Researcher: The target is competence protein ComK from Gracilibacillus: MTKMQKNKPYRITANTLAILPKFDIEYASTIIEMSDQLVRKEKPIDIIKENCLHYGASYEGRRASIIYHLDFQQKTPIPISPEQEIYSFPSKSPAAEDCSWLFVHGITEIKEERGLTAVYLVNGEKLVTGISVHILREQWRRAGVCQLMLRLDSF

The starting nanobody, numbered sequentially, is: QVQLVESGGGLVQAGGSLTLSCVASGRTSSIYFMGWFRQAPGKEREFVAAIFTSLGVTNYADSVKGRFTISRDDAKNTVYLQMNSLKPEETAVYYCAAQDTPRDPEKPKNYDYWGQGTQVTVSS

Predicted structure:
């Protein structure tokens, strides 16, 4: 029985491109990585929160810092690890069961396709959602501003 | 935790029409796309049509545009594929599929739930 090793927290890295909700009896997340895809029992927000702690500060502390500096009060982008250039943003309210967490480094393009929004990932995968292209582009832009701010003010 | 059951397959003459049905049961409120794929003997499963359940936006393979129509009845959790002007090369097992993640609807690997398939045979 290797419960501890099988239940080790998922570690967000530069290879993590998206964390999607999954509506399954056993699994709550699908994670898209650069060369692989996997499923996890944790909800997407719980993966984000655990990784915030791993990289040195709570989710709520990181959220409060971004609100303080940039006034992004809703759907606040989260710097998971500024040192590794890992910034994530939610596709909608983090409280929603169908909220996805996308990564700034993982996206090449967000555009409208056939009445839906396509999110193109750096590994060639495509996400398709009913969230408007303008909303998702704004969330992506705000996460990029966080990245720029922390590069410029990193000390 | 979603089950899919197809029906409506059968034998039809070239140029004829056929309607396939797919009834979904289980946790259907989490489904992003429902779609139809087909597999002819000796060939790989190929995309036919899909519908984005919450907005009703449809997507078709180029080979069936203008002849096939996908639609959905929310009250019955049922998706239909109306196939008109059928060609002999469209003889295949037709599969209903559903995905509960917001991914490319044209890729079979992105679908988590599959029906048993229904045979469509188009005679010349």
């Amino acid at each position: 029985m290797t419960k501890m090793q099988k239940n080790k927290p998922y570690r967000i890295t530069a290879n993590t491109l998206a964390i999607l909700p999954k509506f399954d009896i056993e699994y709550a997340s699908t994670i898209i990585e650069m060369s692989d895809q996997l499923v996890r029992k944790e909800k997407p927000i719980d993966i984000i929160k655990e990784n915030c702690l791993h990289y040195g500060a709570s989710y709520e502390g990181r959220r409060a810092s971004i609100i303080y500096h940039l006034d992004f009060q809703q759907k606040t982008p989260i710097p998971i690890s500024p040192e590794q250039e890992i910034y994530s943003f939610p596709s909608k309210s983090p409280a929603a069961e169908d909220c996805s967490w996308l990564f700034v480094h993982g996206i090449t393009e967000i555009k409208e396709e056939r009445g839906l929004t396509a999110v193109y990932l750096v590994n060639g995968e495509k996400l398709v959602t009913g969230i408007s292209v303008h909303i998702l582009r704004e969330q992506w832009r705000r996460a990029g501003v966080c990245q720029l701010m922390l590069r410029l003010d990193s000390f | 935790q979603v089950q899919l059951v197809e029906s409506g397959g059968g034998l039809v003459q070239a140029g004829g029409s056929l309607t396939l049905s797919c009834v979904a049961s289980g946790r259907t409120s989490s489904i992003y796309f429902m779609g139809w794929f087909r597999q002819a003997p000796g060939k790989e499963r190929e995309f036919v049509a899909a519908i984005f359940t919450s907005l009703g936006v449809t997507n078709y393979a180029d080979s069936v545009k203008g002849r096939f129509t996908i639609s959905r009845d929310d009250a019955k959790n049922t998706v239909y594929l109306q196939m008109n002007s059928l060609k002999p090369e469209e003889t295949a097992v037709y599969y209903c599929a559903a995905q509960d993640t917001p991914r490319d609807p044209e890729k079979p690997k992105n679908y988590d739930y599959w029906g048993q398939g229904t045979q469509v045979t188009v005679s010349s």

Modeller: All structures and changes in binding here are computed predictions, not measurements.

Researcher: The first trial is R103I in the binder's CDR3. The arginine rests against target L20, hydrogen-bonds to Q37 and forms a salt bridge with E125. True or false: the variant is predicted to bind less tightly than the start.

Modeller: True. Isoleucine keeps the L20 contact but loses both polar links. That loss apparently outweighs new packing of binder Y32 and T101 against target F23 and L20.

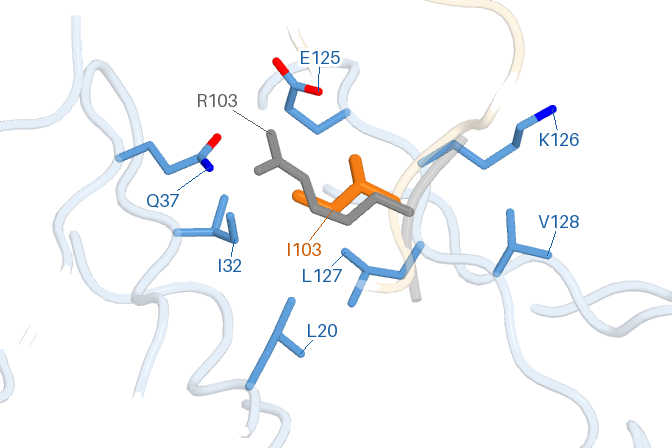
R103I is shown with the old side chain gray, the new one orange and target residues, including L20, Q37 and E125, blue. Here and below, any dashes link polar atoms that lie close in one sampled model; the text follows the consensus of the predictions, so the two can differ.

Researcher: In CDR1, S30 lies against target F23. Characterise the effect of S30L.

Modeller: Neutral: predicted binding is about the same, so serine stays. Leucine also meets F23, but its extra bulk finds no new partner.

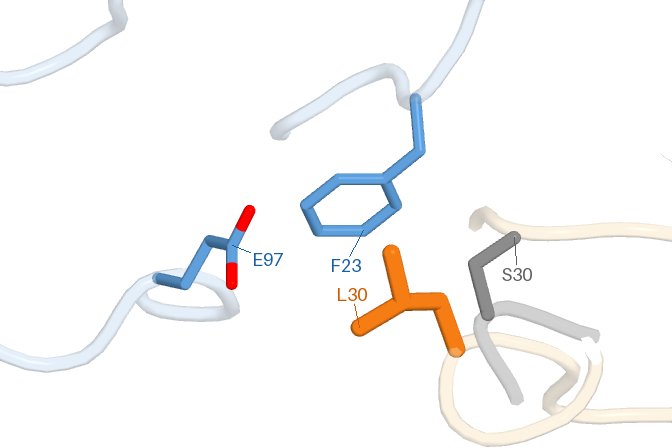
S30L is shown with target F23 and E97.

Researcher: D100 in CDR3 forms a salt bridge with target K22. Does D100E improve complementarity?

Modeller: No, predicted binding worsens. Glutamate leans on target F23 and loses the bridge, perhaps because the longer chain misplaces the charge.

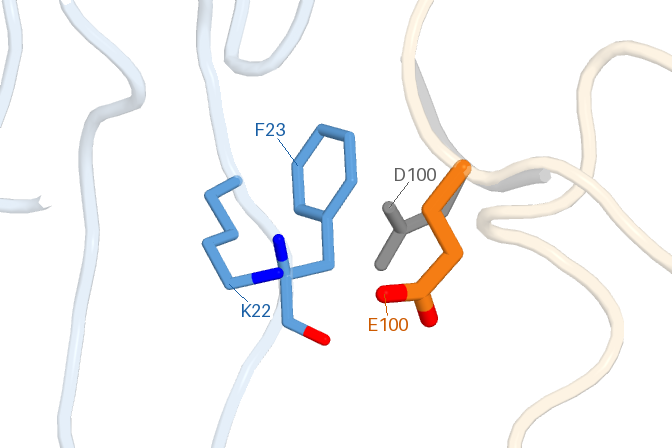
D100E is shown with target K22 and F23.

Researcher: Binder P102 shares a backbone hydrogen bond with target V128. Does P102F reduce affinity?

Modeller: Yes, computed affinity decreases. The bond survives, so the contacts don't explain it. Proline's rigidity may help shape the loop.

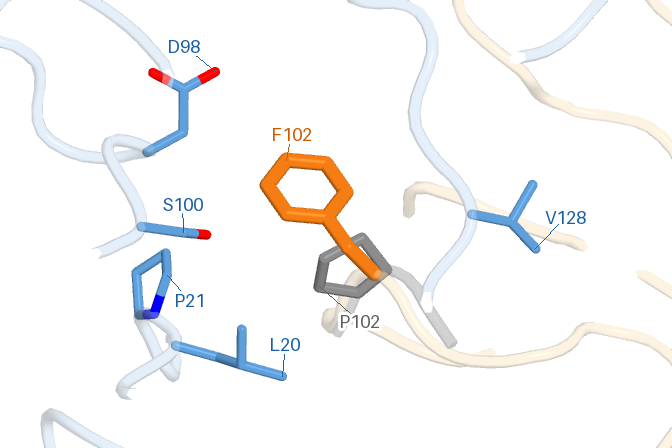
P102F is shown with target L20, P21 and V128.

Researcher: Y113 in CDR3 only grazes target F23. True or false: Y113R is predicted to bind less tightly than the running best.

Modeller: False; predicted binding is roughly equal, and tyrosine stays. Arginine gains a salt bridge with target D24, which may barely repay the cost of shedding water.

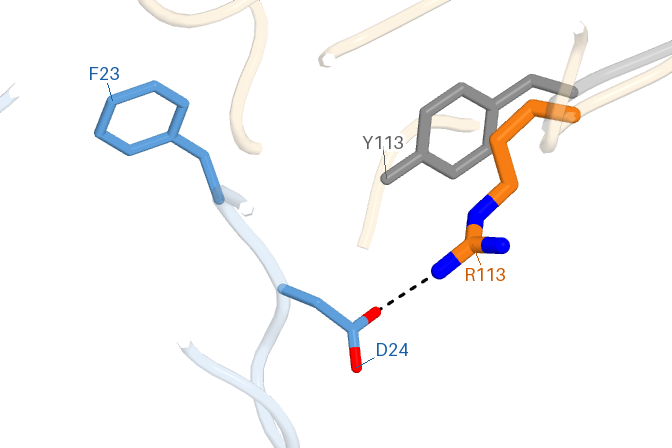
Y113R is shown with target F23 and D24.

Researcher: Y32 in CDR1 brushes target P21, F23 and D98. What is the effect of Y32F?

Modeller: Unfavourable: modelled binding suffers. Without the hydroxyl, the ring no longer reaches P21, while binder D100 gains contact with F23. These small shifts offer no clear explanation.

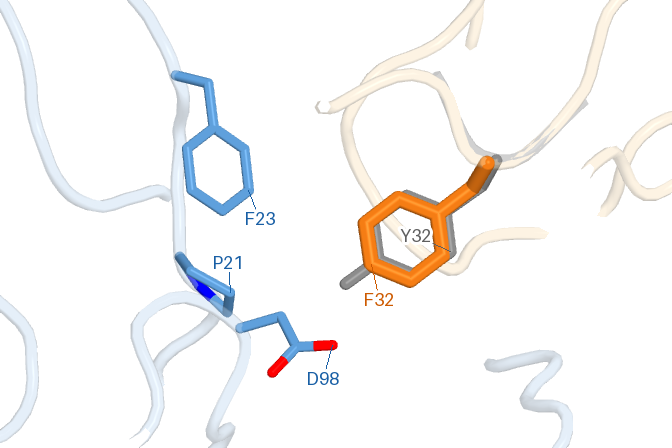
Y32F is shown with target P21, F23 and D98.

Researcher: R103W replaces the binder arginine that contacts target L20, Q37 and E125. Does it improve the fit?

Modeller: No, predicted binding is far worse, and no reliable arrangement of the complex emerges. The rigid indole may be too bulky here.

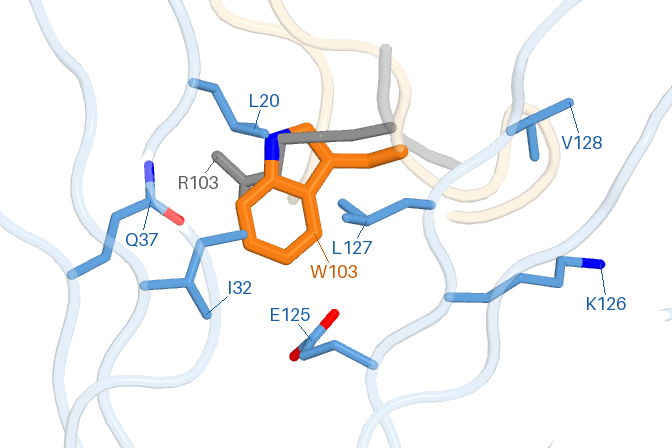
R103W is shown with target L20, Q37 and E125.

Researcher: D112 in CDR3 makes a salt bridge to target K22. Does D112T lower affinity?

Modeller: No, predicted affinity seems steady, and aspartate stays. Threonine hydrogen-bonds to K22, which may be an adequate replacement, although binder N59 loses its contacts with target R114.

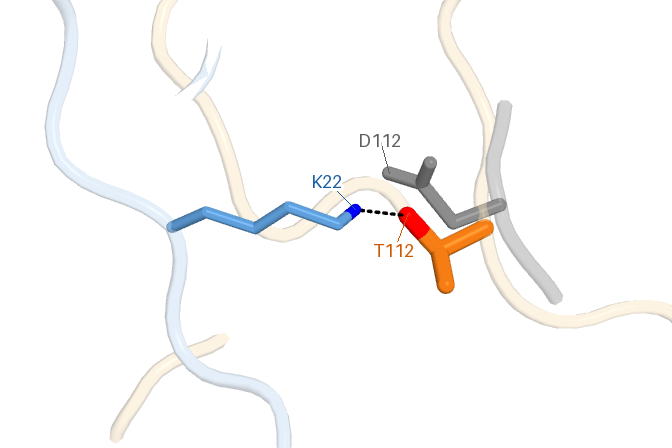
D112T is shown with target K22.

Researcher: D100S removes the binder's other acid paired with target K22. True or false: this weakens predicted binding.

Modeller: True. Serine hydrogen-bonds to K22, and binder T101 also meets that lysine. Here a small neutral side chain seems to offer too little in exchange for the salt bridge.

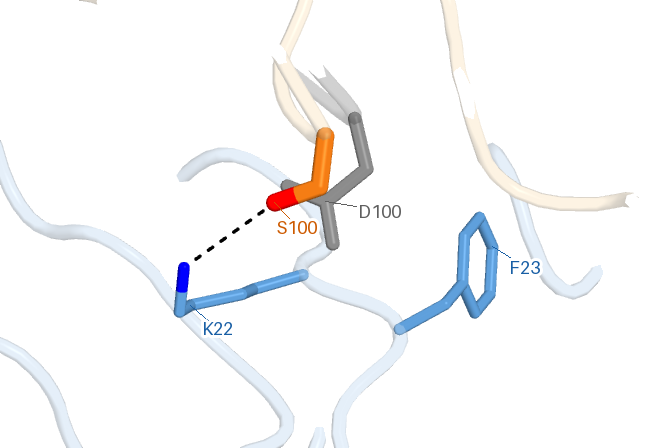
D100S is shown with target K22 and F23.

Researcher: F52 in CDR2 rests on target L116 and G130, and P105 in CDR3 on target V128. Characterise F52L together with P105L.

Modeller: Strongly unfavourable: predicted binding falls sharply, and the binder cannot be placed with confidence. Losing either a flat aromatic face or a loop constraint could be responsible; this trial cannot separate them.

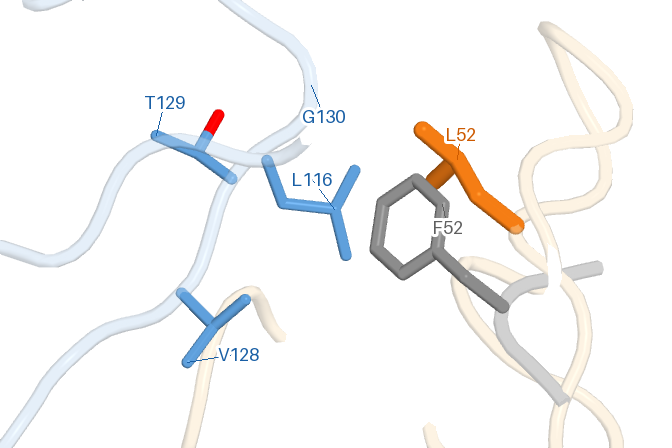
F52L is shown with target L116, V128, T129 and G130.

Researcher: Binder R103 contacts target L20, Q37 and E125, while binder P105 covers target V128. Does combining R103W and P105W improve complementarity?

Modeller: No, computed binding is much worse, again without a trustworthy structure. R103W did that alone, so this says little about P105W.

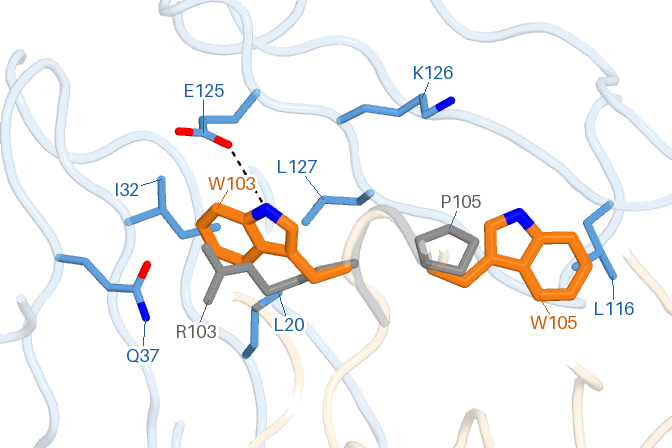
R103W and P105W are shown with target L20, Q37, L116 and E125.

Researcher: F52Y adds a hydroxyl to the binder ring lying on target L116 and G130. Does it reduce affinity?

Modeller: No, predicted affinity increases, and this becomes the running best. Tyrosine keeps both contacts, reaches target T129 and hydrogen-bonds to the backbone of G130. It probably helps by adding a polar anchor while preserving the aromatic packing.

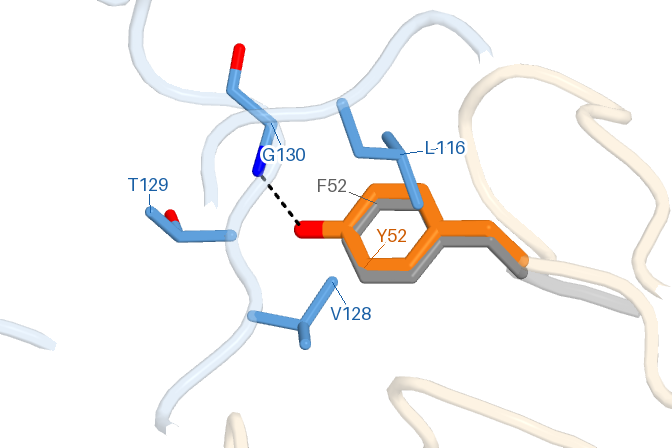
F52Y is shown with target L116, T129 and G130.

Researcher: S30W enlarges the binder serine touching target F23. True or false: the variant is expected to bind less tightly than the running best.

Modeller: False; predicted binding is similar, so it is not kept. Tryptophan touches target E97 and D98 as well as F23, but covering acidic groups with a largely nonpolar ring may bring little benefit.

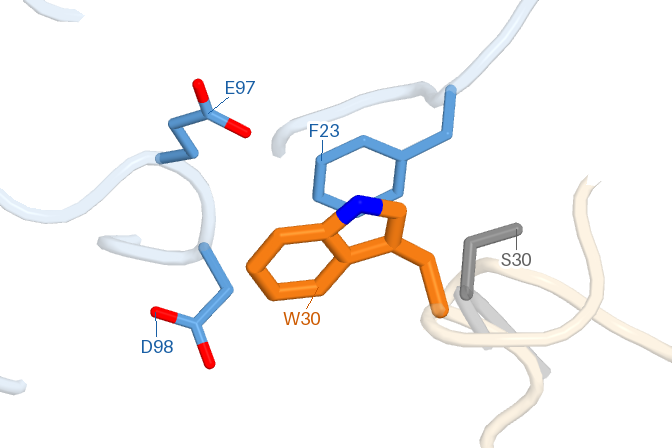
S30W is shown with target F23, E97 and D98.

Researcher: In the running best's CDR3, E106 only skims target R114, and N110 has no consistent partner. What is the effect of E106Q with N110Y?

Modeller: Unfavourable: predicted binding suffers. Glutamine still skims R114, and tyrosine grazes target E125. Binder K109 loses its salt bridge to E125, and binder D104 its backbone bond to target K126. Those losses may explain the decline, though neither substitution can be singled out.

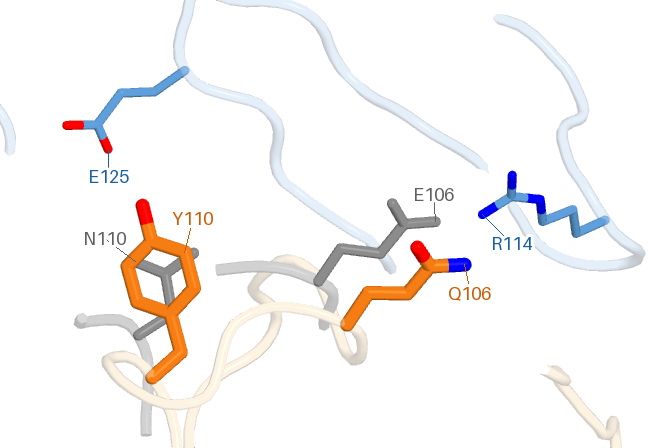
E106Q and N110Y are shown with target R114 and E125.

Researcher: Binder D104 holds target K126 through packing, a backbone hydrogen bond and a salt bridge. Does D104N improve complementarity?

Modeller: No, modelled binding worsens greatly. Asparagine is similar in size and keeps everything but the salt bridge, which points to the negative charge as the important feature.

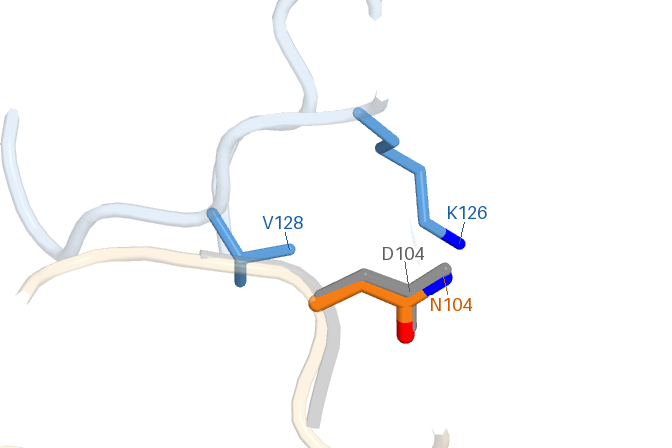
D104N is shown with target K126 and V128.

Researcher: The next trial pairs S30I with R103L. The serine touches target F23, and the arginine target L20, Q37 and E125. Does the pair reduce affinity?

Modeller: No, predicted affinity rises, and both join F52Y in the running best. Isoleucine sits against F23, and leucine keeps only L20. Binder Y32 and D100 also settle onto F23, and binder T101 onto L20.

Researcher: Why does this differ from R103I?

Modeller: The contacts are too similar to say. Leucine, branching farther from the backbone, may fit better, but S30I and F52Y are also present, so neither new substitution gets sole credit.

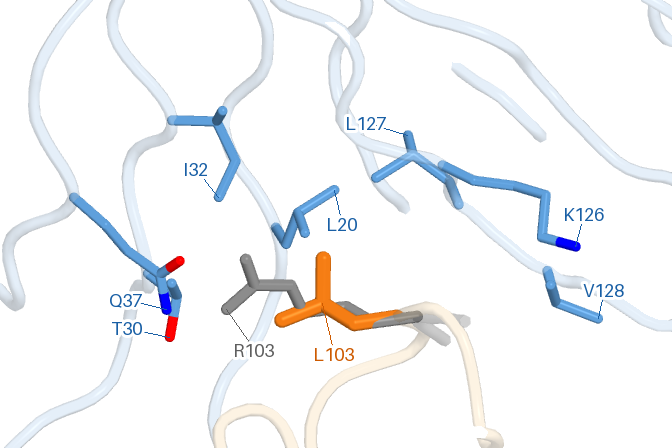
R103L is shown with target L20, T30, I32 and Q37.

Researcher: Binder D100 now pairs with target K22, lies against target F23 and hydrogen-bonds to its backbone. True or false: D100V weakens predicted binding.

Modeller: False; it is predicted to bind more tightly and is carried forward. Valine gives up the salt bridge, stays against F23 and bonds to it backbone to backbone. Binder T101 gains a hydrogen bond to target P21's backbone, binder Y113 gains one to target D24, and binder P102 trades target L20 for P21. Valine favours an extended backbone, so it may align the loop in a way glutamate and serine did not, though those were tried in the starting design.

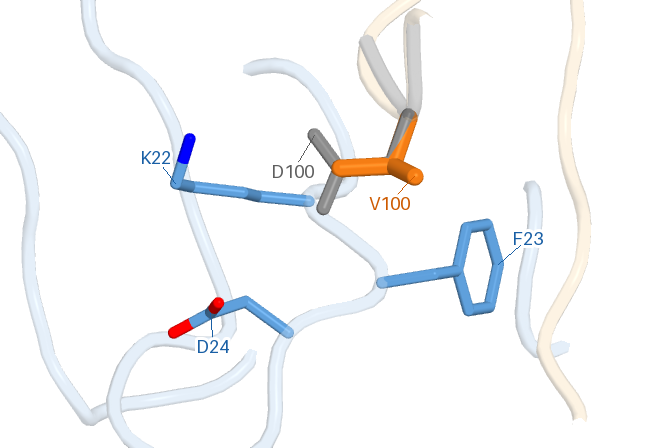
D100V is shown with target K22, F23 and D24.

Researcher: Binder D104 still has its packing, backbone bond and salt bridge with target K126. Characterise the effect of D104Q.

Modeller: Very unfavourable: predicted binding drops steeply. Glutamine keeps the packing and backbone bond but not the bridge. Binder S29 loses contact with target F23, and binder V100 and N59 lose hydrogen bonds to target F23 and R114, respectively. With both neutral amides faring badly, the missing charge is the likely cause.

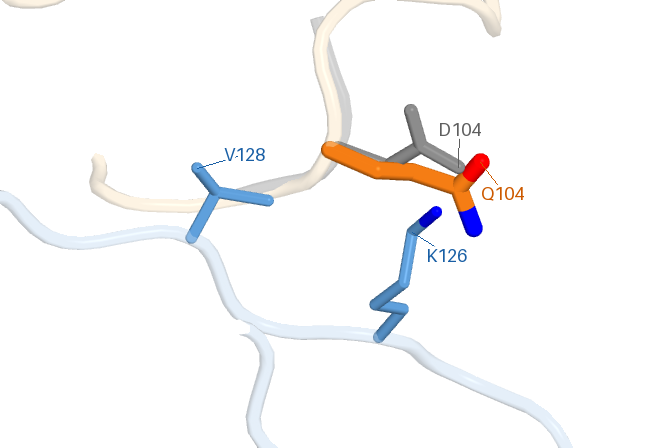
D104Q is shown with target K126 and V128.

Researcher: Which design is best overall?

Modeller: The one carrying S30I, F52Y, D100V and R103L, predicted to bind far better than the start, with a confidently modelled interface: QVQLVESGGGLVQAGGSLTLSCVASGRTSIIYFMGWFRQAPGKEREFVAAIYTSLGVTNYADSVKGRFTISRDDAKNTVYLQMNSLKPEETAVYYCAAQVTPLDPEKPKNYDYWGQGTQVTVSS

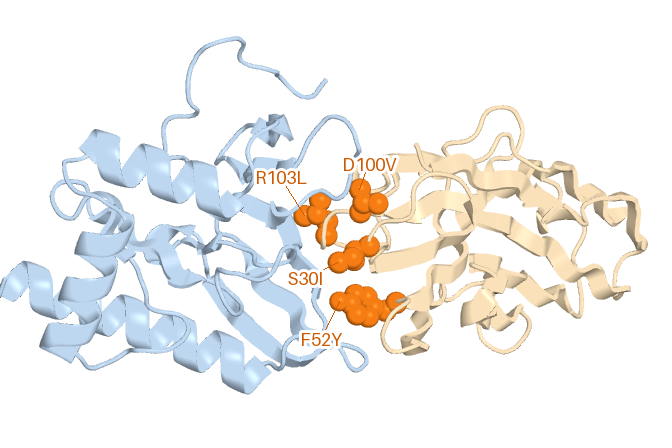
The final complex is shown with the target pale blue, the binder pale orange and side chains that differ from the start as orange spheres.

Researcher: What does this target want from a binder?

Modeller: The predictions favour a CDR3 that hydrogen-bonds to the target's backbone at P21, F23, K126 and V128, with aspartate at binder position 104 facing target K126. Around it, they favour valine at 100, proline at 102 and leucine at 103, the last tested only alongside isoleucine at 30. Binder I30, Y32 and V100 gather around target F23, while binder Y52 covers target L116 and bonds to the backbone of target G130.

They argue against neutralising binder D104, putting large aromatics at 102 or 103, or removing the hydroxyl of Y32. Binder positions 30, 112 and 113 tolerate the substitutions tried, but extra bulk at 30 or a new salt bridge at 113 brings no predicted gain by itself.